Mutating a minibinder against a Lacticaseibacillus CSD protein

The target is a CSD domain-containing protein from Lacticaseibacillus.

Target sequence: MQLGKVRWYDAGVGRGIIDADDGKVVFLPYHAIEGTDISRFQLTEKQRVEFDLTNEAFSFDGLTGQYRATRMRPVK

Starting binder sequence: GVEVVVSSTEVKVRFEKEAYLEKVIDWLEKNGIHNLEEREENGERLLYQIFPEEKSEEYKRENVEHGKEIAGHIVEYVEKLEQ

Here is the predicted structure of the unmutated complex.
Amino acid sequence: MQLGKVRWYDAGVGRGIIDADDGKVVFLPYHAIEGTDISRFQLTEKQRVEFDLTNEAFSFDGLTGQYRATRMRPVK
Amino acid sequence: GVEVVVSSTEVKVRFEKEAYLEKVIDWLEKNGIHNLEEREENGERLLYQIFPEEKSEEYKRENVEHGKEIAGHIVEYVEKLEQ
């Protein structure tokens, strides 16, 4: 896993963006967030996270990128 | 106690009792879910969300799956209230 911060997450549509520590912009879909409790969607700007990613292009809301998170969990 | 409709464009949640609606709103806010709005239809209060319009079939399916996930949590919560 690698490290980053949540840029934003919209729990209403189940999508967000991670700014990886290495500079990658990573799409965060709701199903990549580990856990089963609804509280797992409480993600705020600058929340520290660890995550896995894959090369998968995304395009939404005027944003484009080449990376998608496959697993994600909060860290300190 | 709960009636749910989920599609690629919307989520509607209707409650048998207004007390359930009030508790669910409070609970969702405490869990960071702010996108469901209270609306009134035919004199009944409900929770409602319109998804952003999507042309991609993949994102349409993701809206439905996500809506079902959120709705499932609401149903489970109300079931605990009824116990």
């Amino acid at each position: 896993m690698q490290l980053g911060k949540v840029r934003w997450y919209d729990a209403g549509v189940g999508r967000g963006i991670i700014d990886a520590d290495d500079g990658k912009v990573v799409f965060l879909p709701y199903h990549a967030i580990e856990g089963t409790d609804i509280s797992r969607f409480q993600l705020t700007e600058k929340q520290r996270v660890e995550f896995d990613l894959t090369n998968e292009a995304f395009s939404f809301d005027g944003l484009t990128g080449q990376y998608r998170a496959t697993r994600m969990r909060p860290v300190k | 106690g709960v009636e749910v409709v989920v599609s690629s464009t919307e989520v509607k949640v209707r409650f048998e009792k207004e007390a359930y609606l009030e508790k669910v709103i409070d609970w969702l806010e405490k869990n960071g879910i702010h996108n469901l709005e209270e609306r009134e239809e035919n004199g009944e209060r409900l929770l409602y969300q319109i998804f952003p319009e999507e042309k991609s079939e993949e994102y349409k399916r993701e809206n439905v799956e996500h809506g079902k996930e959120i709705a499932g949590h609401i149903v489970e919560y109300v079931e605990k209230l009824e116990q």

Nothing here was measured: all structures and effects on binding are computed predictions.

The first step, E65→Y + E69→D, seems to diminish predicted affinity. In the binder's second helix, E65 only grazes target Y30, while E69 lies against target Y30 and F41 and forms a salt bridge with R40. The variant cannot be placed reliably on the target. A shorter aspartate may struggle to reach those partners, but the bulky tyrosine could also be responsible. The starting design remains the incumbent, the best design so far and the basis for the next step.

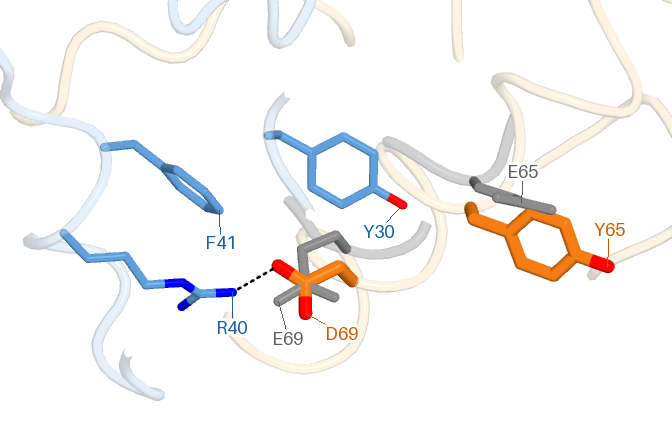
E65→Y + E69→D beside target Y30, R40 and F41, with old side chains in gray, new ones in orange and target residues in blue. Here and below, any dashes link polar atoms that lie close in one sampled model; the text goes by what most predictions agree on, which may be fewer bonds.

With K30→M, in the binder's first helix, predicted binding holds steady. Lysine and methionine both make a hydrogen bond to target Q42 through their backbone, which probably explains why the side chain can be exchanged. The mutation is not kept.

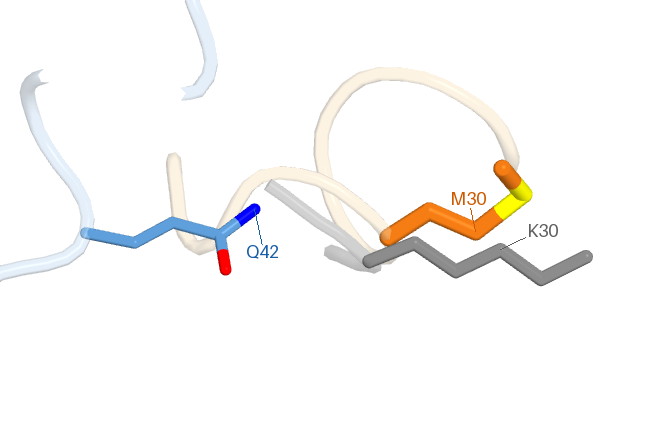
K30→M beside target Q42.

Computed affinity following G32→N + Y59→H turns out lower. The binder's loop residue G32 skims target A11 and Q42, and Y59 in its second helix brushes target R15, F58, S59 and F60. No dependable complex emerges for the variant, and such faint contacts do not explain the loss. Glycine may allow a turn that the loop needs, but neither mutation is tested alone.

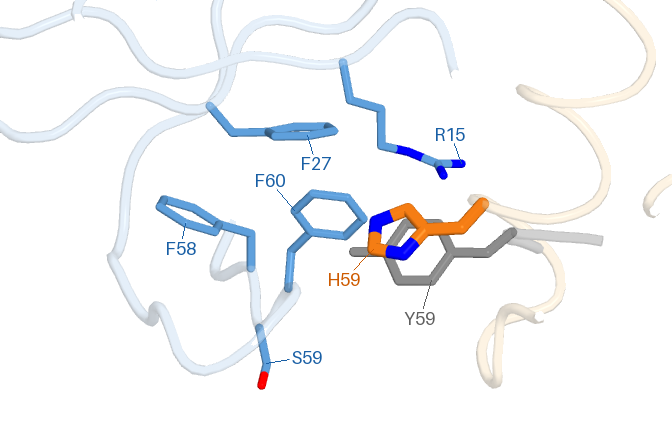
Y59→H near target R15, F27, F58, S59 and F60.

The N31→F + E54→R variant shows poorer predicted binding. In the incumbent, N31 of the first helix rests on target I38, and the loop residue E54 pairs with target R15. The variant's position is uncertain. Arginine would replace an attraction with two neighboring positive charges, and phenylalanine may be too large for its site, so either could contribute.

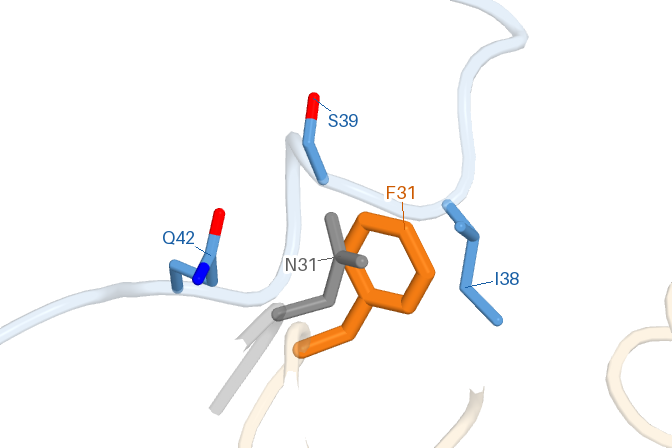
N31→F near target I38, S39 and Q42.

L28→I + H73→R appears to reduce modelled affinity. Both binder positions lie by target I38, which L28 scarcely reaches from the first helix and H73 presses against from the second. The model finds no convincing arrangement for the variant, so the effect of a β-branched isoleucine in a helix cannot be separated from that of losing the histidine ring.

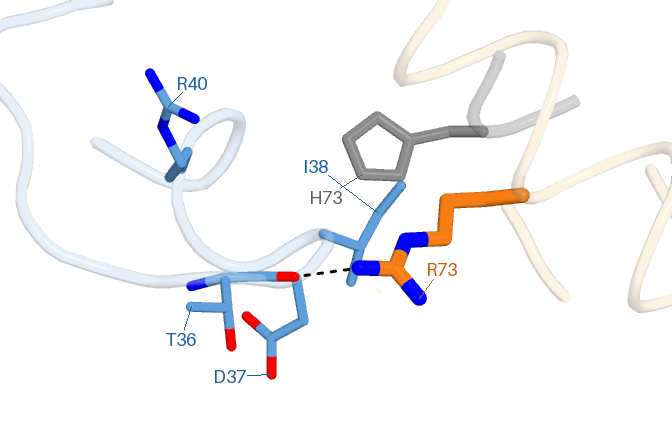
H73→R near target T36, D37, I38 and R40.

With H73→S alone, predicted binding weakens, and the binder again lacks a well-defined placement. Serine is probably too small to cover target I38 as histidine does. This single mutation shows that binder position 73 matters to the prediction in its own right.

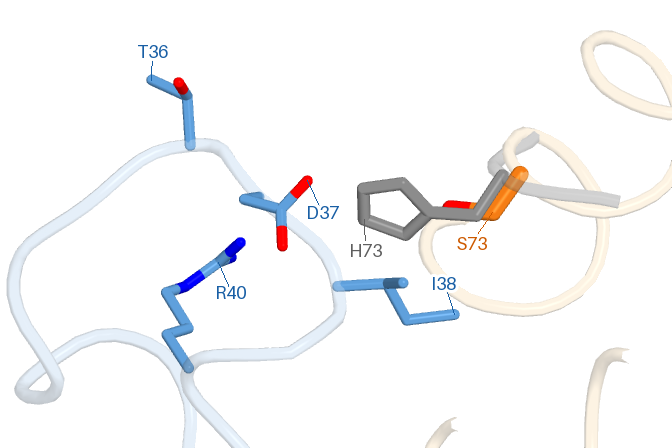
H73→S near target T36, D37, I38 and R40.

Predicted affinity following N31→L comes out lower. A hydrophobic side chain might look a natural partner for target I38, which N31 touches, yet the variant yields no trustworthy complex. The site may need asparagine's polar amide or its compact shape.

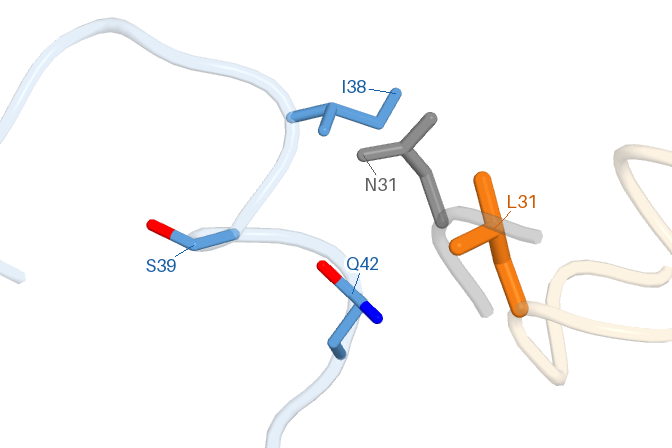
N31→L beside target I38, S39 and Q42.

The N35→H variant shows essentially unchanged binding in the model. This binder loop residue extends its contact from target G12 to A11 as well. Elsewhere, binder Y59 and N63 engage target R15, and binder H66 meets target G12, but hydrogen bonds from binder K30 to target Q42 and from H66 to the target's G14 backbone disappear. Gains and losses may cancel, and the incumbent stays.

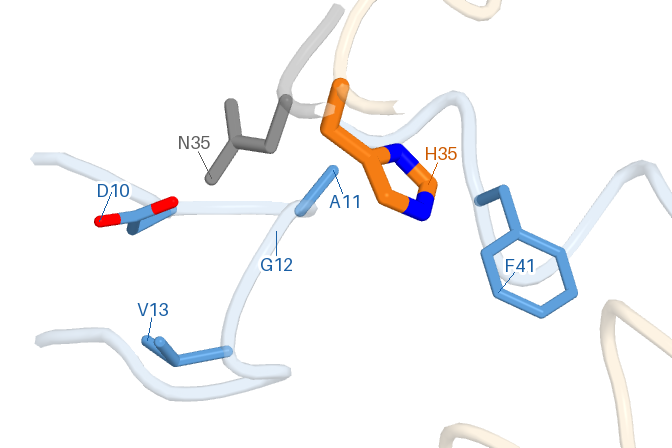
N35→H near target D10, A11, G12, V13 and F41.

W27→F + H66→Y seems to enhance predicted affinity. In the first helix, F27 leans on target I38 as tryptophan did. In the second, Y66 preserves histidine's hydrogen bond to the target's A11 backbone and its packing against V13, G14 and Y30. It gives up the bond to target G14 but adds packing against A11 and F41, suggesting that the larger ring fills this partly aromatic site better. Binder N63 also bonds to target R15, though it did so in both neutral steps. Neither mutation can be credited alone, and both enter the new incumbent.

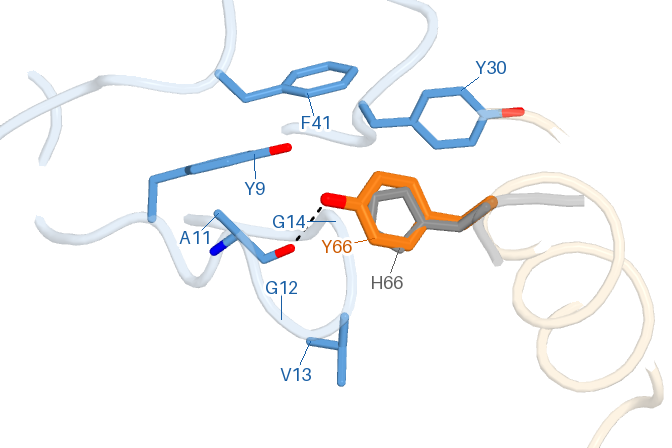
H66→Y among target A11, V13, G14, Y30 and F41.

With Y66→Q, modelled binding weakens, and the variant has no reliable position on the target. Glutamine can form hydrogen bonds, but it lacks the broad ring that tyrosine sets against target V13, Y30 and F41. Aromatic packing therefore appears important here, and Y66 stays.

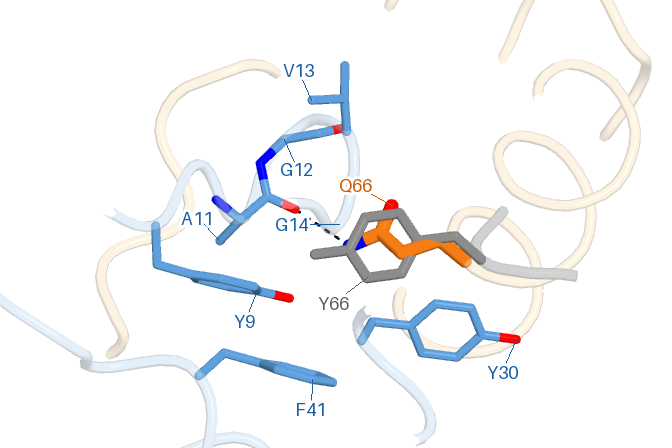
Y66→Q among target A11, V13, G14, Y30 and F41.

Predicted affinity following H34→N turns out much higher. Neither residue at this binder loop position makes a lasting contact with the target, so direct contacts do not explain the gain. Elsewhere, binder N31 gains a hydrogen bond to the backbone of target S39, while binder F51 and Y59 settle against target V13 and S59, respectively. Asparagine may favor a loop shape that seats the whole binder better. The mutation joins the incumbent.

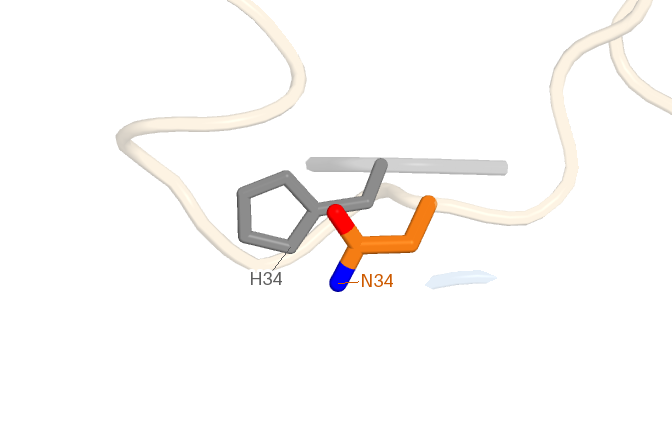
H34→N, with no target residue close enough to be drawn.

The H73→L variant shows much poorer predicted binding and cannot be placed with any certainty. Leucine is in principle a good partner for target I38, so the result suggests that histidine supplies more than hydrophobic surface, perhaps through its flat shape or its polarity.

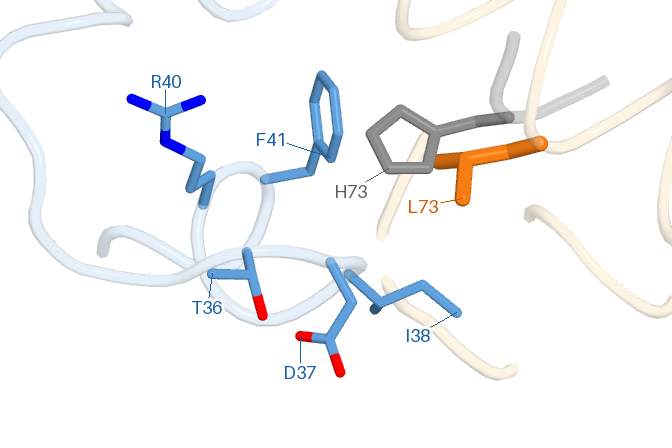
H73→L near target T36, D37, I38, R40 and F41.

N31→R + N63→Q appears to diminish computed affinity sharply. R31 still touches target I38 but loses asparagine's hydrogen bonds to target Q42 and the S39 backbone. In the second helix, Q63 loses the bond to target R15 and merely skims V13. Binder Y59 also stops packing against target S59. Both longer side chains seem ill suited to polar contacts made at asparagine's reach, though their shares of the loss are unknown.

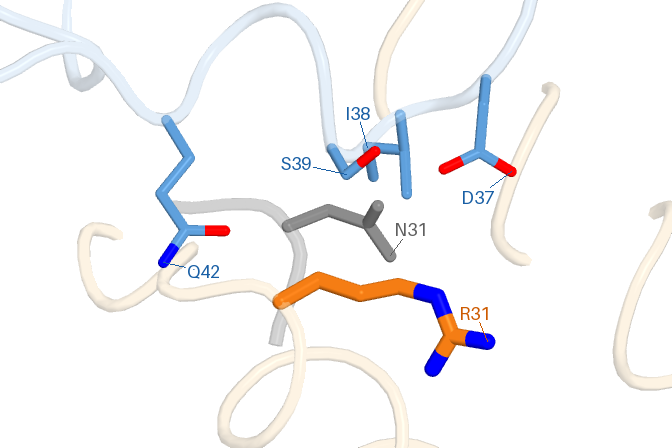
N31→R near target D37, I38, S39 and Q42, with the old binder laid onto the new pose.

With E58→A + E62→I, predicted binding weakens greatly. Both glutamates in the second helix form salt bridges with target R68. A58 has no stable contact, and I62 lies against target F27 instead. The binder's N31 bond to target S39 and F51 contact with target V13 also vanish. Removing the like-charge approach of E58 to target E56 apparently cannot compensate, nor can new packing of binder E65 on target Y30 and binder H73 on target D37.

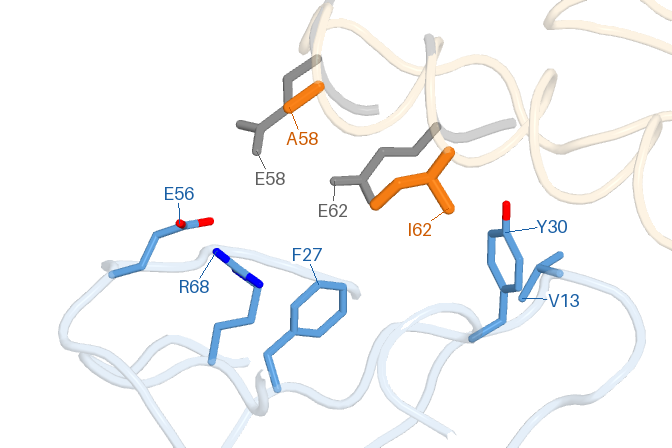
E58→A + E62→I near target V13, F27, Y30, E56 and R68.

Modelled affinity following E62→D proves much lower. Aspartate keeps both the charge and the salt bridge with target R68, yet binder N31 again loses its bond to target S39, and binder F51 its contact with target V13. A plausible reading is that holding the bridge with a side chain one carbon shorter shifts the binder at the expense of other contacts.

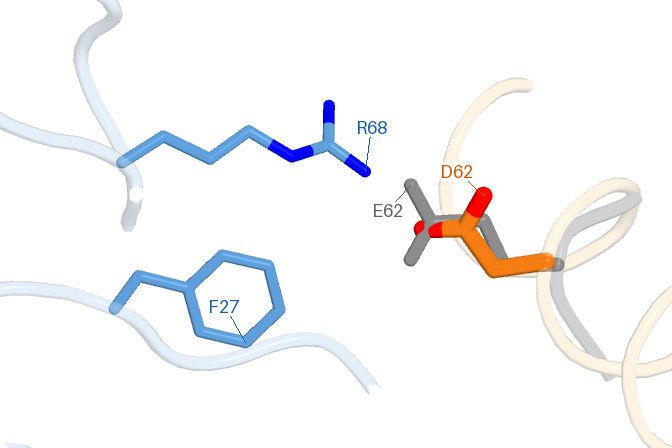
E62→D beside target F27 and R68.

The H73→M variant shows far poorer binding in the prediction, with no credible complex to inspect. Flexible methionine might be expected to mold itself to target I38. Like arginine, serine and leucine, however, it lacks a flat polar ring, which strengthens the inference that this feature suits the site.

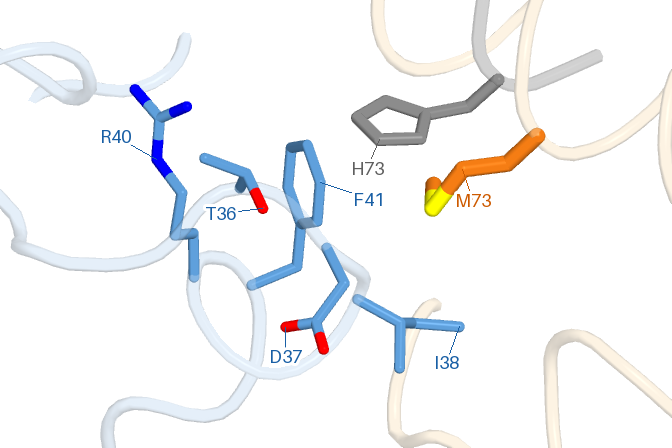
H73→M near target T36, D37, I38, R40 and F41.

E29→R + Q49→Y seems to lower predicted affinity. Position 29, in the binder's first helix, has no persistent target contact before or after. On the fourth strand, Y49 retains glutamine's hydrogen bond to the backbone of target G12 and adds packing there, while binder H73 reaches target D37. However, binder F51 and Y59 lose their packing on target V13 and S59. The added bulk may unseat them, although the charge reversal at 29 cannot be excluded.

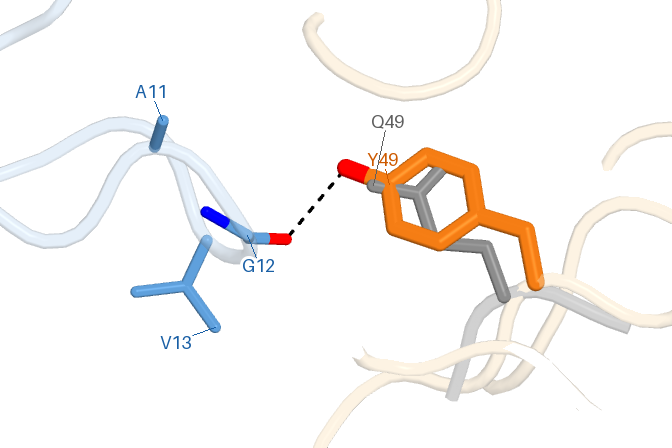
Q49→Y beside target A11, G12 and V13.

With N42→D, computed binding stays about level. This binder loop position makes no sustained target contact with either side chain, which probably lets it tolerate the charge. Binder H73 gains a contact with target D37 to no clear benefit, and the mutation is set aside.

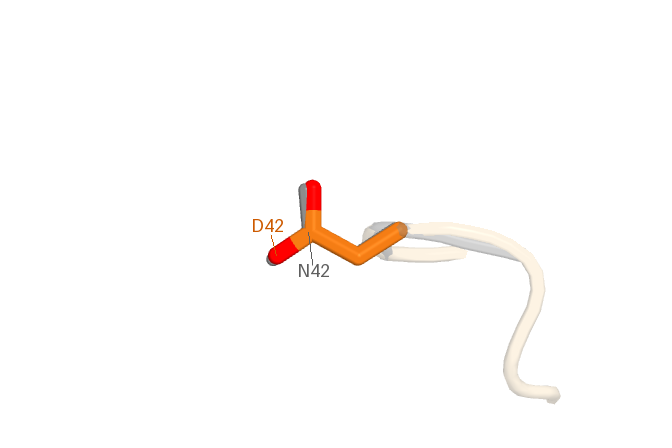
N42→D, with no target residue near enough to be shown.

Predicted affinity following N31→D turns out much lower. D31 touches target I38 and S39, but loses the hydrogen bonds to S39 and Q42 and brings a negative charge close to target D37. Binder Y59 and E62 gain contacts with target R15, while binder I33, N35 and F51 each lose one along the target's A11–V13 loop. Because aspartate nearly matches asparagine in size, repulsion and the missing amide donor are the likely causes.

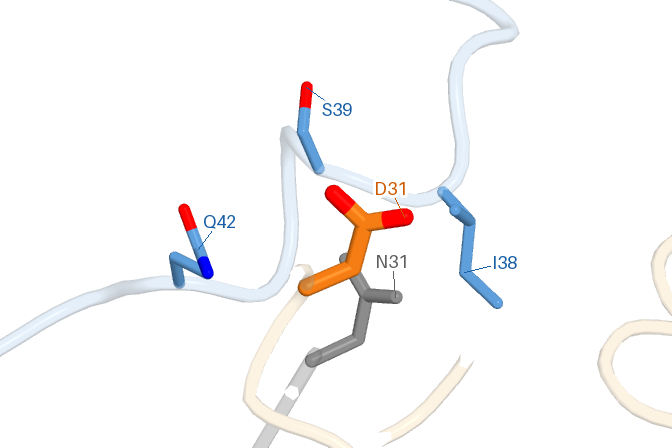
N31→D beside target I38, S39 and Q42.

The best design overall is the incumbent carrying W27→F + H34→N + H66→Y. It is predicted to bind far better than the start, and its interface is modelled with confidence.

Final binder sequence: GVEVVVSSTEVKVRFEKEAYLEKVIDFLEKNGINNLEEREENGERLLYQIFPEEKSEEYKRENVEYGKEIAGHIVEYVEKLEQ

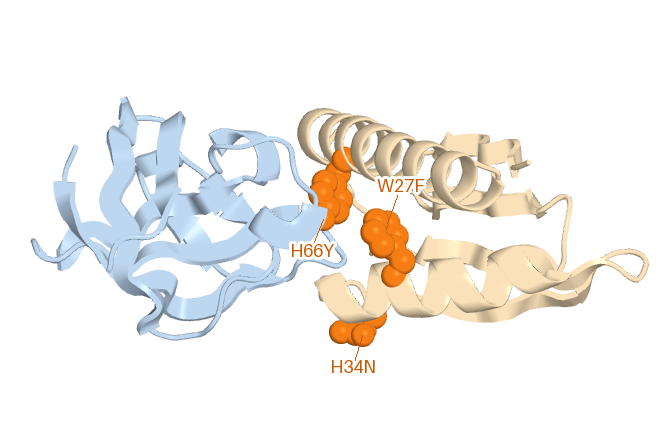
The whole final complex, with the target in pale blue, the binder in pale orange and side chains that differ from the start as orange spheres.

The predictions favor a binder that covers the target's hydrophobic side chains and makes closely fitted polar contacts around them. An aromatic residue at binder position 66, tyrosine in the best design, spans target A11, V13, Y30 and F41. Binder F27 and H73 lie against target I38, with histidine preferred to every replacement tried at 73, and binder E69 and I70 cover target F41. Binder I33, N35, Q49, F51 and P52 line the target's A11–V13 loop.

Among the binder's polar positions, the predictions favor asparagine at 31, bonding to target S39 and Q42, and at 34, where the benefit appears indirect. Position 62 calls for the full length of glutamate opposite target R68. The best design also keeps E58 facing that arginine, E54 and N63 facing target R15, and E69 facing target R40, although these were changed only in paired mutations.

Binder positions 30, 35 and 42 tolerate the substitutions tried. The changes to avoid, according to the predictions, are hydrophobic or charged residues at 31, loss of the ring at 66 or 73, and shortening or removing the acidic side chains that meet the target's arginines.